Interviewer: The target is a Rho termination factor-like N-terminal domain-containing protein, or possibly one domain of it, and the binder is an antibody Fv.

Target sequence: MTYKVIKYFTDLQDNEYAYNVGDPFPREGLTVSKERLTELSTDNNRQNKPLIERVEEQTNYSDMKASELKELAKERDIEGFSHMKKSELIDALEGAE

Starting design: VH: EVQLQESGPSLVKPSQTLSLTCSVTGDSITRRIWNWIRKFPGNKLEYMGYIDHDGYTLYNPSLESRISITRDTSKNQYYLQLNSVTTEDTATYFCARNDRDVPMAYWGQGTTLTVSS VL: QAVVTQESALTTSPGETVTLTCRSSTGAVTTSNFANWVQEKPDHLFTGLIGGTSSRAPGVPARFSGSLIGDKAALTITGAQTEDEAIYFCALQYNGLRVFGGGTKLTVL

Modelled complex:
């Protein structure tokens, strides 16, 4: 689960580290609590506005093997997955999302 | 390239208010953290406080009753005010900007202020 | 208030490795003290070197490194140069408040 910075801020809890818009949050090497994530992603913070937002992860199905895609399709109850080619599996998985 | 320049009076009488300006070029004070530090005779440094990109301030507790840090974003300047000075406030005063993860990375040249009657 | 202690003076030679230390009166220095190192050269020329224990500021030579050694923060200069002759201050954070040490005068002969 990842977040990105949507407004410039300095993290007073992390040595005044400066985040630019578009940076990943947290910075590499930092672990933060769920409460901190909520504080920064809602207006319940010192700046009274969301500073980070959750990044919707995009699954890159084309990088997966056909066997992996079939296991994922099975997990998602996609009908006929066992007979599908890789391209058909990708199309079905993208459509089911 | 960021440059910071301190300015203000070189002499203040006891019980008066010290007021200094930090003029910033090459960067905007609406980003990052902007510090004040002083160096006493005898080469001792004291961190005084900062103002951040949003105007939030943090002060050394030993100064909290007397210190105020403010800014004027239209002039790209930030200010130090220290009330009720004594001779113990005689020092060279510096403004400094943080870098991303290194506080006080860039400093001005300093301005010496003497408190004397 | 916490007291931060540094060696008052150290002497080294060009090419040598030298380590400056930064001790806290409150106990062992940890990463939560965010050790910060600044360099002062003649005529009040201050430059920040290291923040967050070990992060180098842009343009700072790689021969400068920050770390924790034992109970102290440390600034190590690997292969000291004559231009490294300066006064080095550390600062440690305590609940967001920065406290400077007394500075180490480094002589490079």
């Amino acid at each position: 689960m990842t977040y990105k910075v949507i407004k410039y801020f300095t993290d007073l809890q992390d040595n005044e580290y400066a985040y630019n818009v578009g940076d990943p949050f947290p910075r590499e090497g930092l672990t933060v609590s769920k409460e901190r994530l909520t504080e920064l992603s809602t207006d319940n913070n010192r700046q009274n506005k969301p500073l980070i937002e959750r990044v919707e992860e995009q699954t890159n199905y084309s990088d997966m093997k056909a066997s992996e895609l079939k296991e994922l399709a099975k997990e998602r109850d996609i009908e006929g997955f066992s007979h599908m080619k890789k391209s058909e599996l990708i199309d079905a998985l993208e459509g089911a999302e | 390239e960021v440059q910071l320049q301190e300015s203000g009076p070189s002499l203040v009488k006891p019980s008066q208010t010290l007021s200094l300006t930090c003029s910033v070029t090459g960067d905007s004070i609406t980003r990052r953290i902007w510090n004040w530090i002083r160096k006493f005779p005898g080469n001792k440094l004291e961190y005084m406080g900062y103002i951040d990109h949003d105007g939030y301030t943090l002060y050394n507790p030993s100064l909290e009753s007397r210190i105020s840090i403010t800014r004027d974003t239209s002039k790209n300047q930030y200010y130090l005010q220290l009330n009720s000075v004594t001779t113990e406030d005689t020092a060279t005063y510096f403004c400094a900007r943080n870098d991303r993860d290194v506080p006080m990375a860039y400093w001005g040249q300093g301005t010496t202020l003497t408190v004397s009657s | 208030q916490a007291v931060v202690t540094q060696e008052s003076a150290l002497t080294t030679s060009p090419g040598e490795t030298v380590t400056l230390t930064c001790r806290s009166s409150t106990g062992a220095v940890t990463t939560s003290n965010f050790a910060n190192w600044v360099q002062e050269k003649p005529d009040h020329l201050f430059t920040g070197l290291i923040g967050g224990t070990s992060s180098r500021a842009p343009g700072v030579p790689a021969r400068f490194s920050g770390s924790l050694i034992g109970d102290k923060a440390a600034l190590t200069i690997t292969g000291a140069q004559t231009e490294d002759e300066a006064i080095y201050f550390c600062a440690l954070q305590y609940n967001g408040l920065r406290v400077f040490g007394g500075g180490t005068k480094l002589t490079v002969l």

Where does the antibody sit?

Designer: Over target residues Y8 to T10, L12 to A18, N20, D23, R27, R46 and Q47, a mix of strands and loops. Antibody residues carry HC or LC for heavy or light chain, numbered sequentially along each, and unlabelled residues are the target's. All structures and outcomes here are computed, so experiments might show something different.

Interviewer: The first round combines HC R100I, HC P103Y and LC Q93F. Is the prediction an upgrade or a downgrade?

Designer: A large downgrade, with no reliable pose. In CDR-H3, HC R100 lies against Y17, hydrogen-bonds to the A18 backbone and forms a salt bridge with D23. HC P103 touches N15, and LC Q93 hydrogen-bonds to it. Greasy side chains cannot supply those polar interactions, though the blame can't be divided.

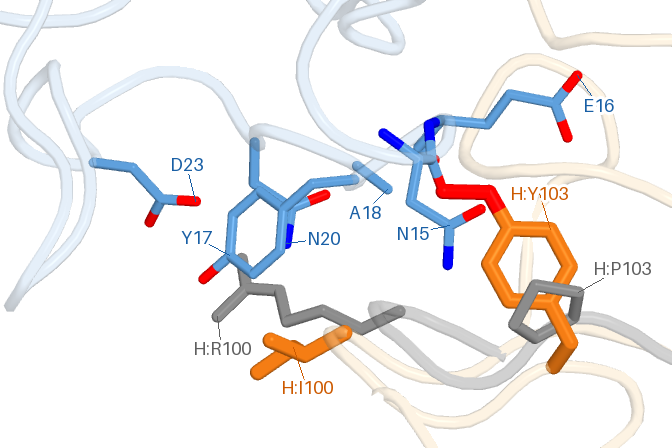
HC R100I and HC P103Y near N15, Y17, A18 and D23, with old side chains gray, new ones orange and target residues blue. Dashes in these pictures mark polar contacts in a single prediction; a bond that most other predictions lack is treated as absent in the text.

Interviewer: Choose a predicted label for HC H53S with LC F34H: beneficial, detrimental or neutral.

Designer: Strongly detrimental, and the placement becomes uncertain. HC H53, in CDR-H2, covers Y8, F9 and T10 and hydrogen-bonds to Q47. LC F34, in CDR-L1, rests against D14 and N15. Serine is probably too small for the first job, and histidine is a more polar ring for the second.

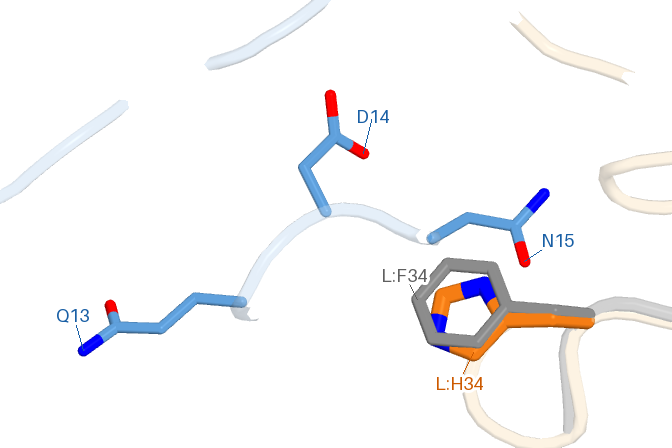
LC F34H, laid onto the earlier pose, near Q13, D14 and N15.

Interviewer: Suppose someone swaps in HC Y50S and HC Y56R. Would predicted binding improve?

Designer: No, it falls steeply, without a trustworthy pose. HC Y50 leans on E16, and HC Y56 on L12 and R46. Both rings go, and the new arginine may repel R46.

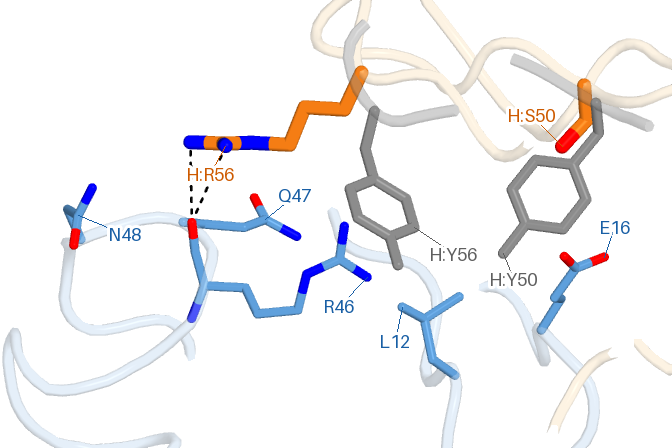
HC Y56R and HC Y50S near L12, E16 and R46.

Interviewer: Are HC I33V, HC R100P and LC Q93L together an upgrade or a downgrade?

Designer: A predicted downgrade, with the pose unresolved. Valine shortens HC I33, which touches T10 and E16. Proline has neither a charge for D23 nor a backbone NH to donate, and leucine cannot hydrogen-bond to N15. Any of these could contribute.

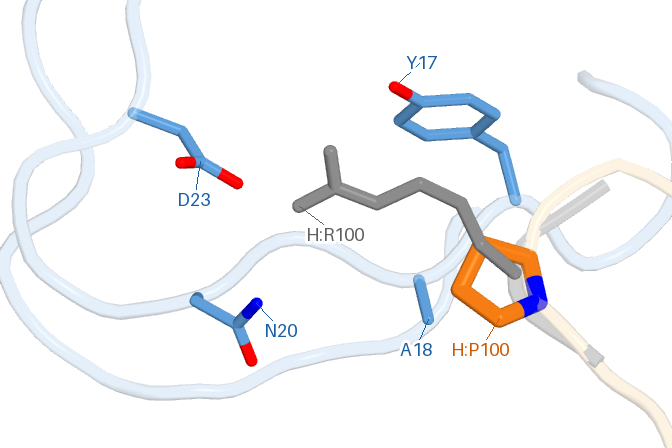
HC R100P, overlaid on the earlier pose, near Y17, A18 and D23.

Interviewer: Which label fits HC R31W with HC R32H?

Designer: Beneficial in the predictions, so this becomes the running best. In CDR-H1, HC R31 only grazes Y8 and N20, whereas tryptophan settles against Y8. HC H32 keeps the backbone hydrogen bond to Y8, which needs no particular side chain. The added aromatic contact plausibly helps, even though HC H53 lets go of T10 and its bond to Q47, but neither substitution appears alone.

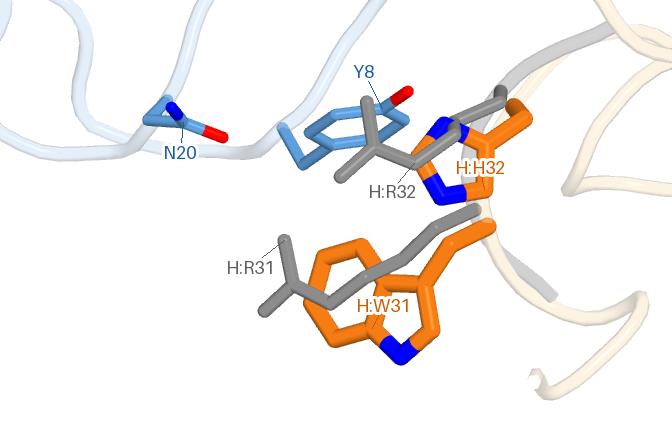
HC R31W and HC R32H near Y8 and N20.

Interviewer: On that design, would HC Y56V and LC R98F be an upgrade?

Designer: No, a large predicted downgrade, with no dependable pose. Valine has less reach than the HC Y56 ring that meets R46. Phenylalanine cannot replace the salt bridge from LC R98, in CDR-L3, to E16, and may leave that acid poorly compensated.

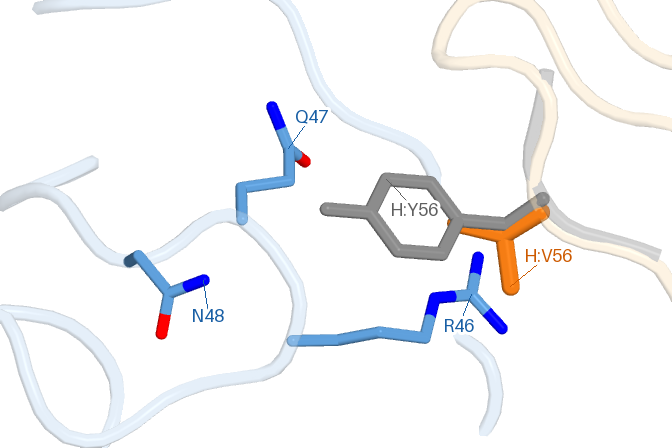
HC Y56V, overlaid on the earlier pose, near R46, Q47 and N48.

Interviewer: Does HC R100M with LC Q93S move predicted binding up or down?

Designer: Far down, and the pose is uncertain. Methionine mimics arginine's length but not its hydrogen bond to Y17 or its pairing with D23. Serine may be too short to reach N15 as LC Q93 does.

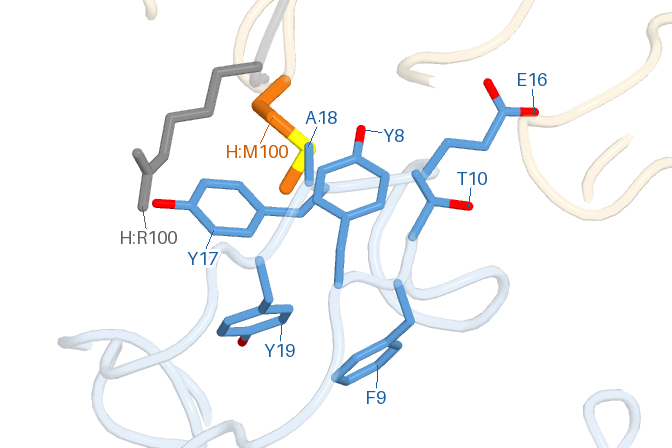
HC R100M, overlaid on the earlier pose, near E16, Y17 and A18.

Interviewer: Beneficial, detrimental or neutral for HC D52N with HC P103L?

Designer: Detrimental, as modelled. HC position 52 trades its salt bridge with R46 for a hydrogen bond to E16, and leucine hardly reaches N15, which proline touches. HC Y50 gains a bond to E16, and HC H53 contacts and bonds to T10. However, HC R100 loses its backbone bond with A18 and LC R98 its salt bridge with E16, which may outweigh those gains.

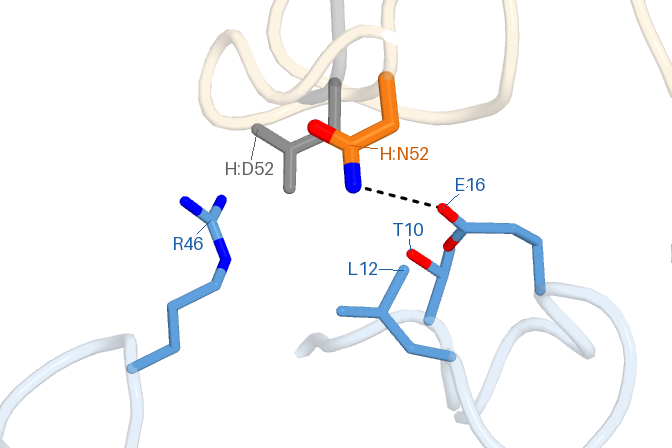
HC D52N near T10, L12, E16 and R46.

Interviewer: Say HC R100N and LC F34Y go in. Is that an upgrade?

Designer: No, the prediction is far worse, with no credible pose. Asparagine is short and neutral, so it cannot both lie along Y17 and form the D23 salt bridge. Tyrosine keeps the ring facing D14 and N15 and adds a hydroxyl, making the arginine's loss the likelier cause.

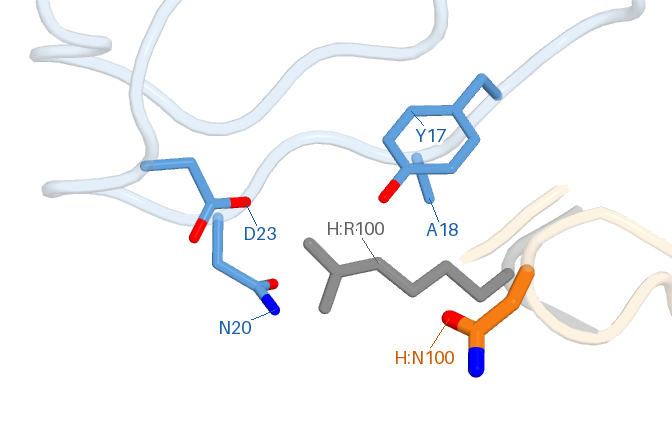
HC R100N, overlaid on the earlier pose, near Y17, A18 and D23.

Interviewer: HC H53S with LC F34T: upgrade or downgrade?

Designer: A steep computed downgrade, again without a settled pose. One ring is removed from Y8 and F9, the other from D14 and N15. Small hydroxyl side chains probably leave gaps at these patches.

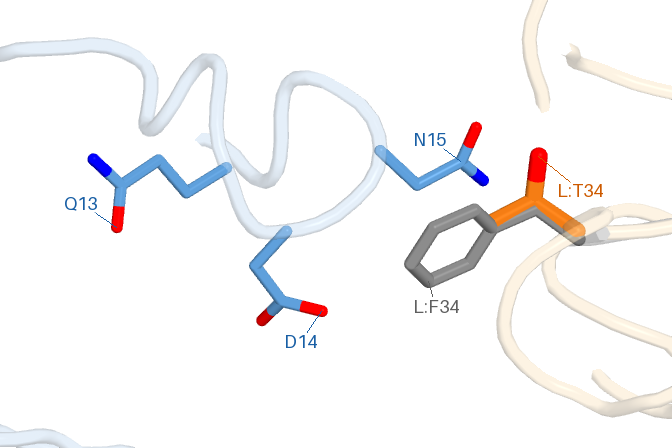
LC F34T, overlaid on the earlier pose, near Q13, D14 and N15.

Interviewer: How would you label HC I33V with LC F34Y?

Designer: Predicted beneficial, and both carry forward in the running best. HC V33 still touches T10 and E16. LC Y34 keeps its contact with D14 and N15 and adds a hydrogen bond to D14, which phenylalanine's side chain cannot make. Elsewhere, HC Y50 bonds to E16, HC D54 meets Q47, HC H53 shifts from F9 to T10, and HC P103 leaves N15.

The hydroxyl is an appealing explanation, but it isn't isolated. Both substitutions appear earlier in losing combinations, which suggests that their companions caused those losses.

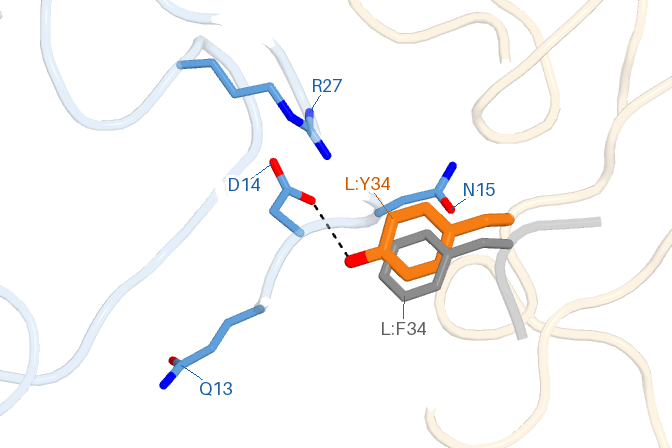
LC F34Y near Q13, D14, N15 and R27.

Interviewer: Suppose HC Y56F and HC D101S are added. Does predicted binding improve?

Designer: No, it's more of a wash, so neither is kept. Phenylalanine covers L12 and R46 as tyrosine does, serine touches Y17 as aspartate does, and HC D54 gains a hydrogen bond to Q47. The hydroxyl at HC position 56 and the charge at HC position 101 both look dispensable.

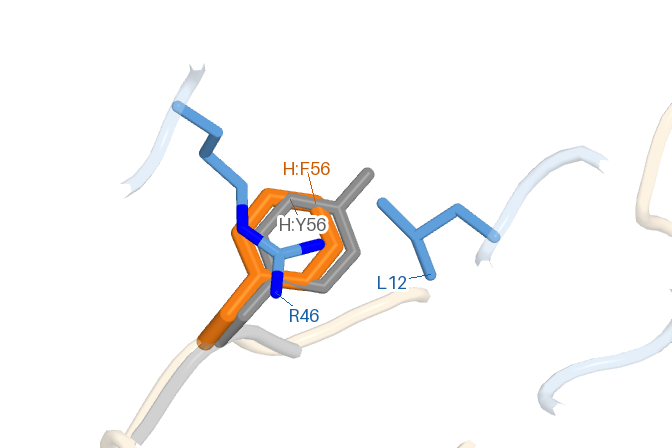
HC Y56F near L12 and R46.

Interviewer: Upgrade or downgrade for HC D52Q, HC H53Y and LC Q93T?

Designer: A predicted upgrade, and the new running best. By now HC D52 only brushes T10 and R46, while the longer glutamine rests against T10 and hydrogen-bonds to it. HC H53 touches Y8 and T10 and bonds to the T10 backbone; tyrosine gives up that bond but spans Y8, F9, T10 and Q47, bonding to Q47. LC T93 keeps the hydrogen bond to N15 with less surface contact.

HC D54 also exchanges its Q47 contact for a salt bridge with R46, and HC V33 leaves T10. A fuller fit along CDR-H2 may explain the gain, though the credit belongs to the set.

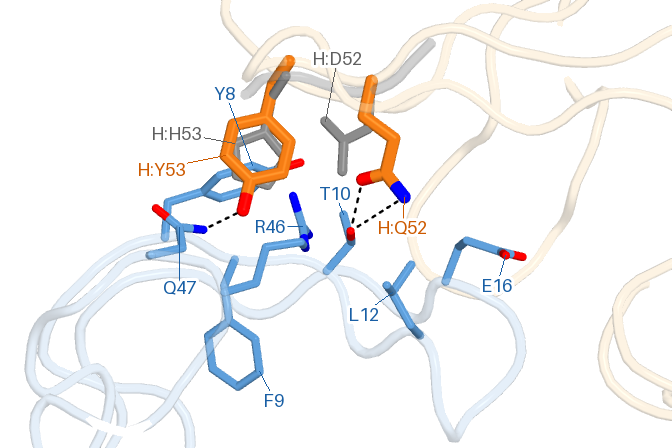
HC H53Y and HC D52Q near Y8, F9, T10, R46 and Q47.

Interviewer: Pick a label for HC W31S, HC Y53W and HC N98R.

Designer: Strongly detrimental by prediction, with no convincing pose. Serine removes the broad ring against Y8. Tryptophan lacks the hydroxyl of HC Y53 and may be too bulky there. HC N98 scarcely touches E16, and although arginine could complement that acid, it might crowd the area.

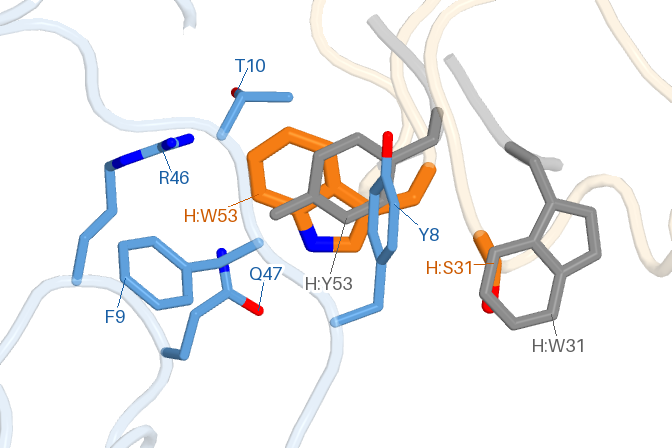
HC Y53W and HC W31S near Y8, F9, T10 and Q47.

Interviewer: Would swapping in HC Y53Q and LC T93H be an upgrade?

Designer: No, a large predicted downgrade. Glutamine keeps only the Y8 contact, giving up F9, T10 and Q47. Histidine loses threonine's hydrogen bond to N15 and barely reaches it. Being polar seems insufficient at either position without the shape to match.

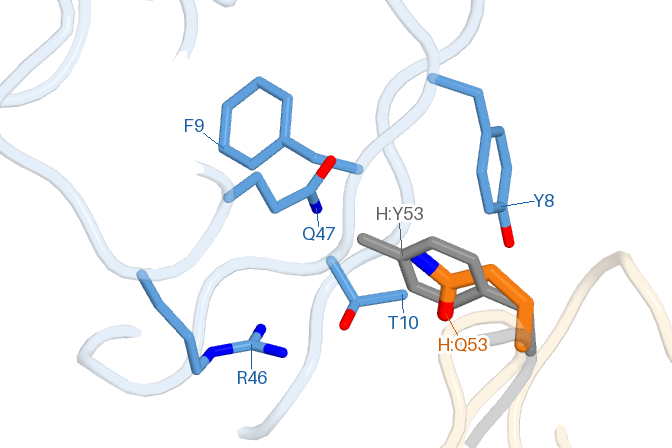
HC Y53Q near Y8, F9, T10 and Q47.

Interviewer: Which way does the prediction go for HC W31L, HC R100K and LC Y34H?

Designer: Sharply down, and the pose is unreliable. Leucine offers Y8 less surface, and histidine may not reach D14 as tyrosine's hydroxyl does. Lysine keeps a charge for D23 but lacks arginine's flat guanidinium group. With these changes mixed together, lysine can't be judged alone.

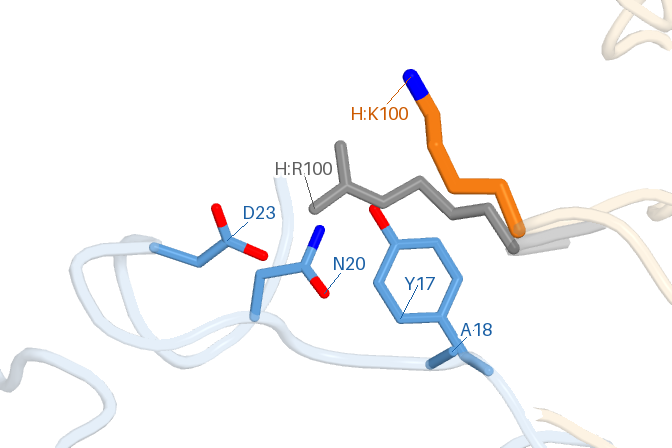
HC R100K, overlaid on the earlier pose, near Y17, A18 and D23.

Interviewer: And the label for HC Q52N, HC D101Y and LC R98N?

Designer: Strongly detrimental, as computed. HC N52 still hydrogen-bonds to T10, but its close contact moves to E16, where it also bonds. HC Y101 touches Y17 as before. LC N98 keeps the bond to N15 but loses the E16 salt bridge, and HC R100 loses its backbone bond with A18. Both losses also accompany HC D52N earlier, so asparagine there may disturb the fit.

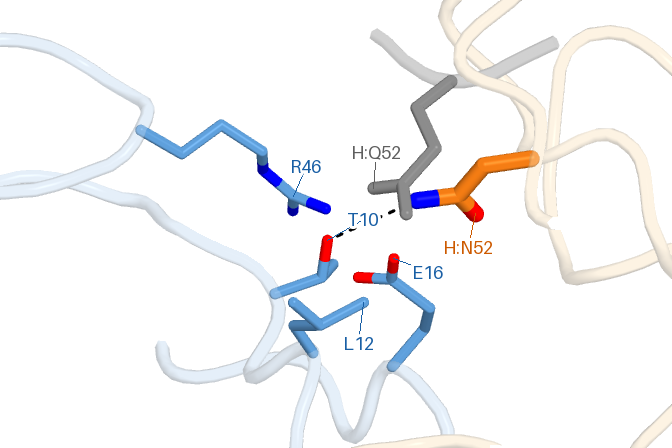
HC Q52N near T10, L12, E16 and R46.

Interviewer: Which design comes out best overall?

Designer: The one carrying HC R31W, HC R32H, HC I33V, HC D52Q, HC H53Y, LC F34Y and LC Q93T. It is predicted to bind far better than the start, and its modelled interface is confident.

Final design: VH: EVQLQESGPSLVKPSQTLSLTCSVTGDSITWHVWNWIRKFPGNKLEYMGYIQYDGYTLYNPSLESRISITRDTSKNQYYLQLNSVTTEDTATYFCARNDRDVPMAYWGQGTTLTVSS VL: QAVVTQESALTTSPGETVTLTCRSSTGAVTTSNYANWVQEKPDHLFTGLIGGTSSRAPGVPARFSGSLIGDKAALTITGAQTEDEAIYFCALTYNGLRVFGGGTKLTVL

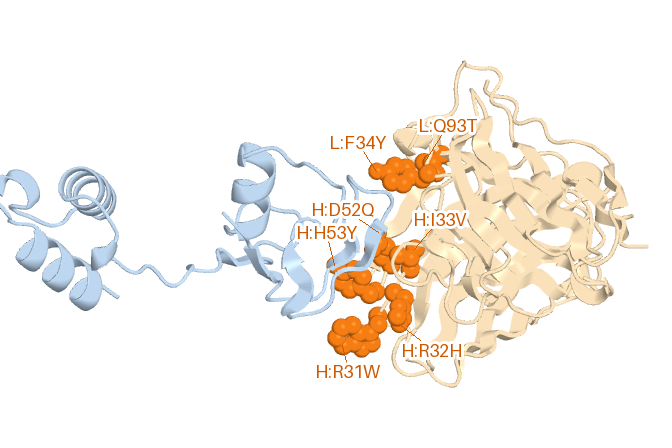
The whole final complex, with the target pale blue, the binder pale orange and side chains that differ from the start as orange spheres.

Interviewer: What does this target want from a binder?

Designer: The predictions favor aromatic surfaces supported by well-placed polar groups. That means HC W31 against Y8, HC Y53 spanning Y8 to T10 and Q47, tyrosine or phenylalanine at HC position 56 over L12 and R46, and LC Y34 at D14 and N15. Hydrogen bonds come from the HC H32 backbone to Y8, HC Q52 to T10, HC Y50 to E16 and LC T93 to N15. Charges pair HC R100 with D23, LC R98 with E16 and HC D54 with R46.

They disfavor replacing those rings with small side chains, breaking the backbone bond to A18, or giving up either arginine. Every variant lacking HC R100 or LC R98 fares worse, although each also carries other substitutions.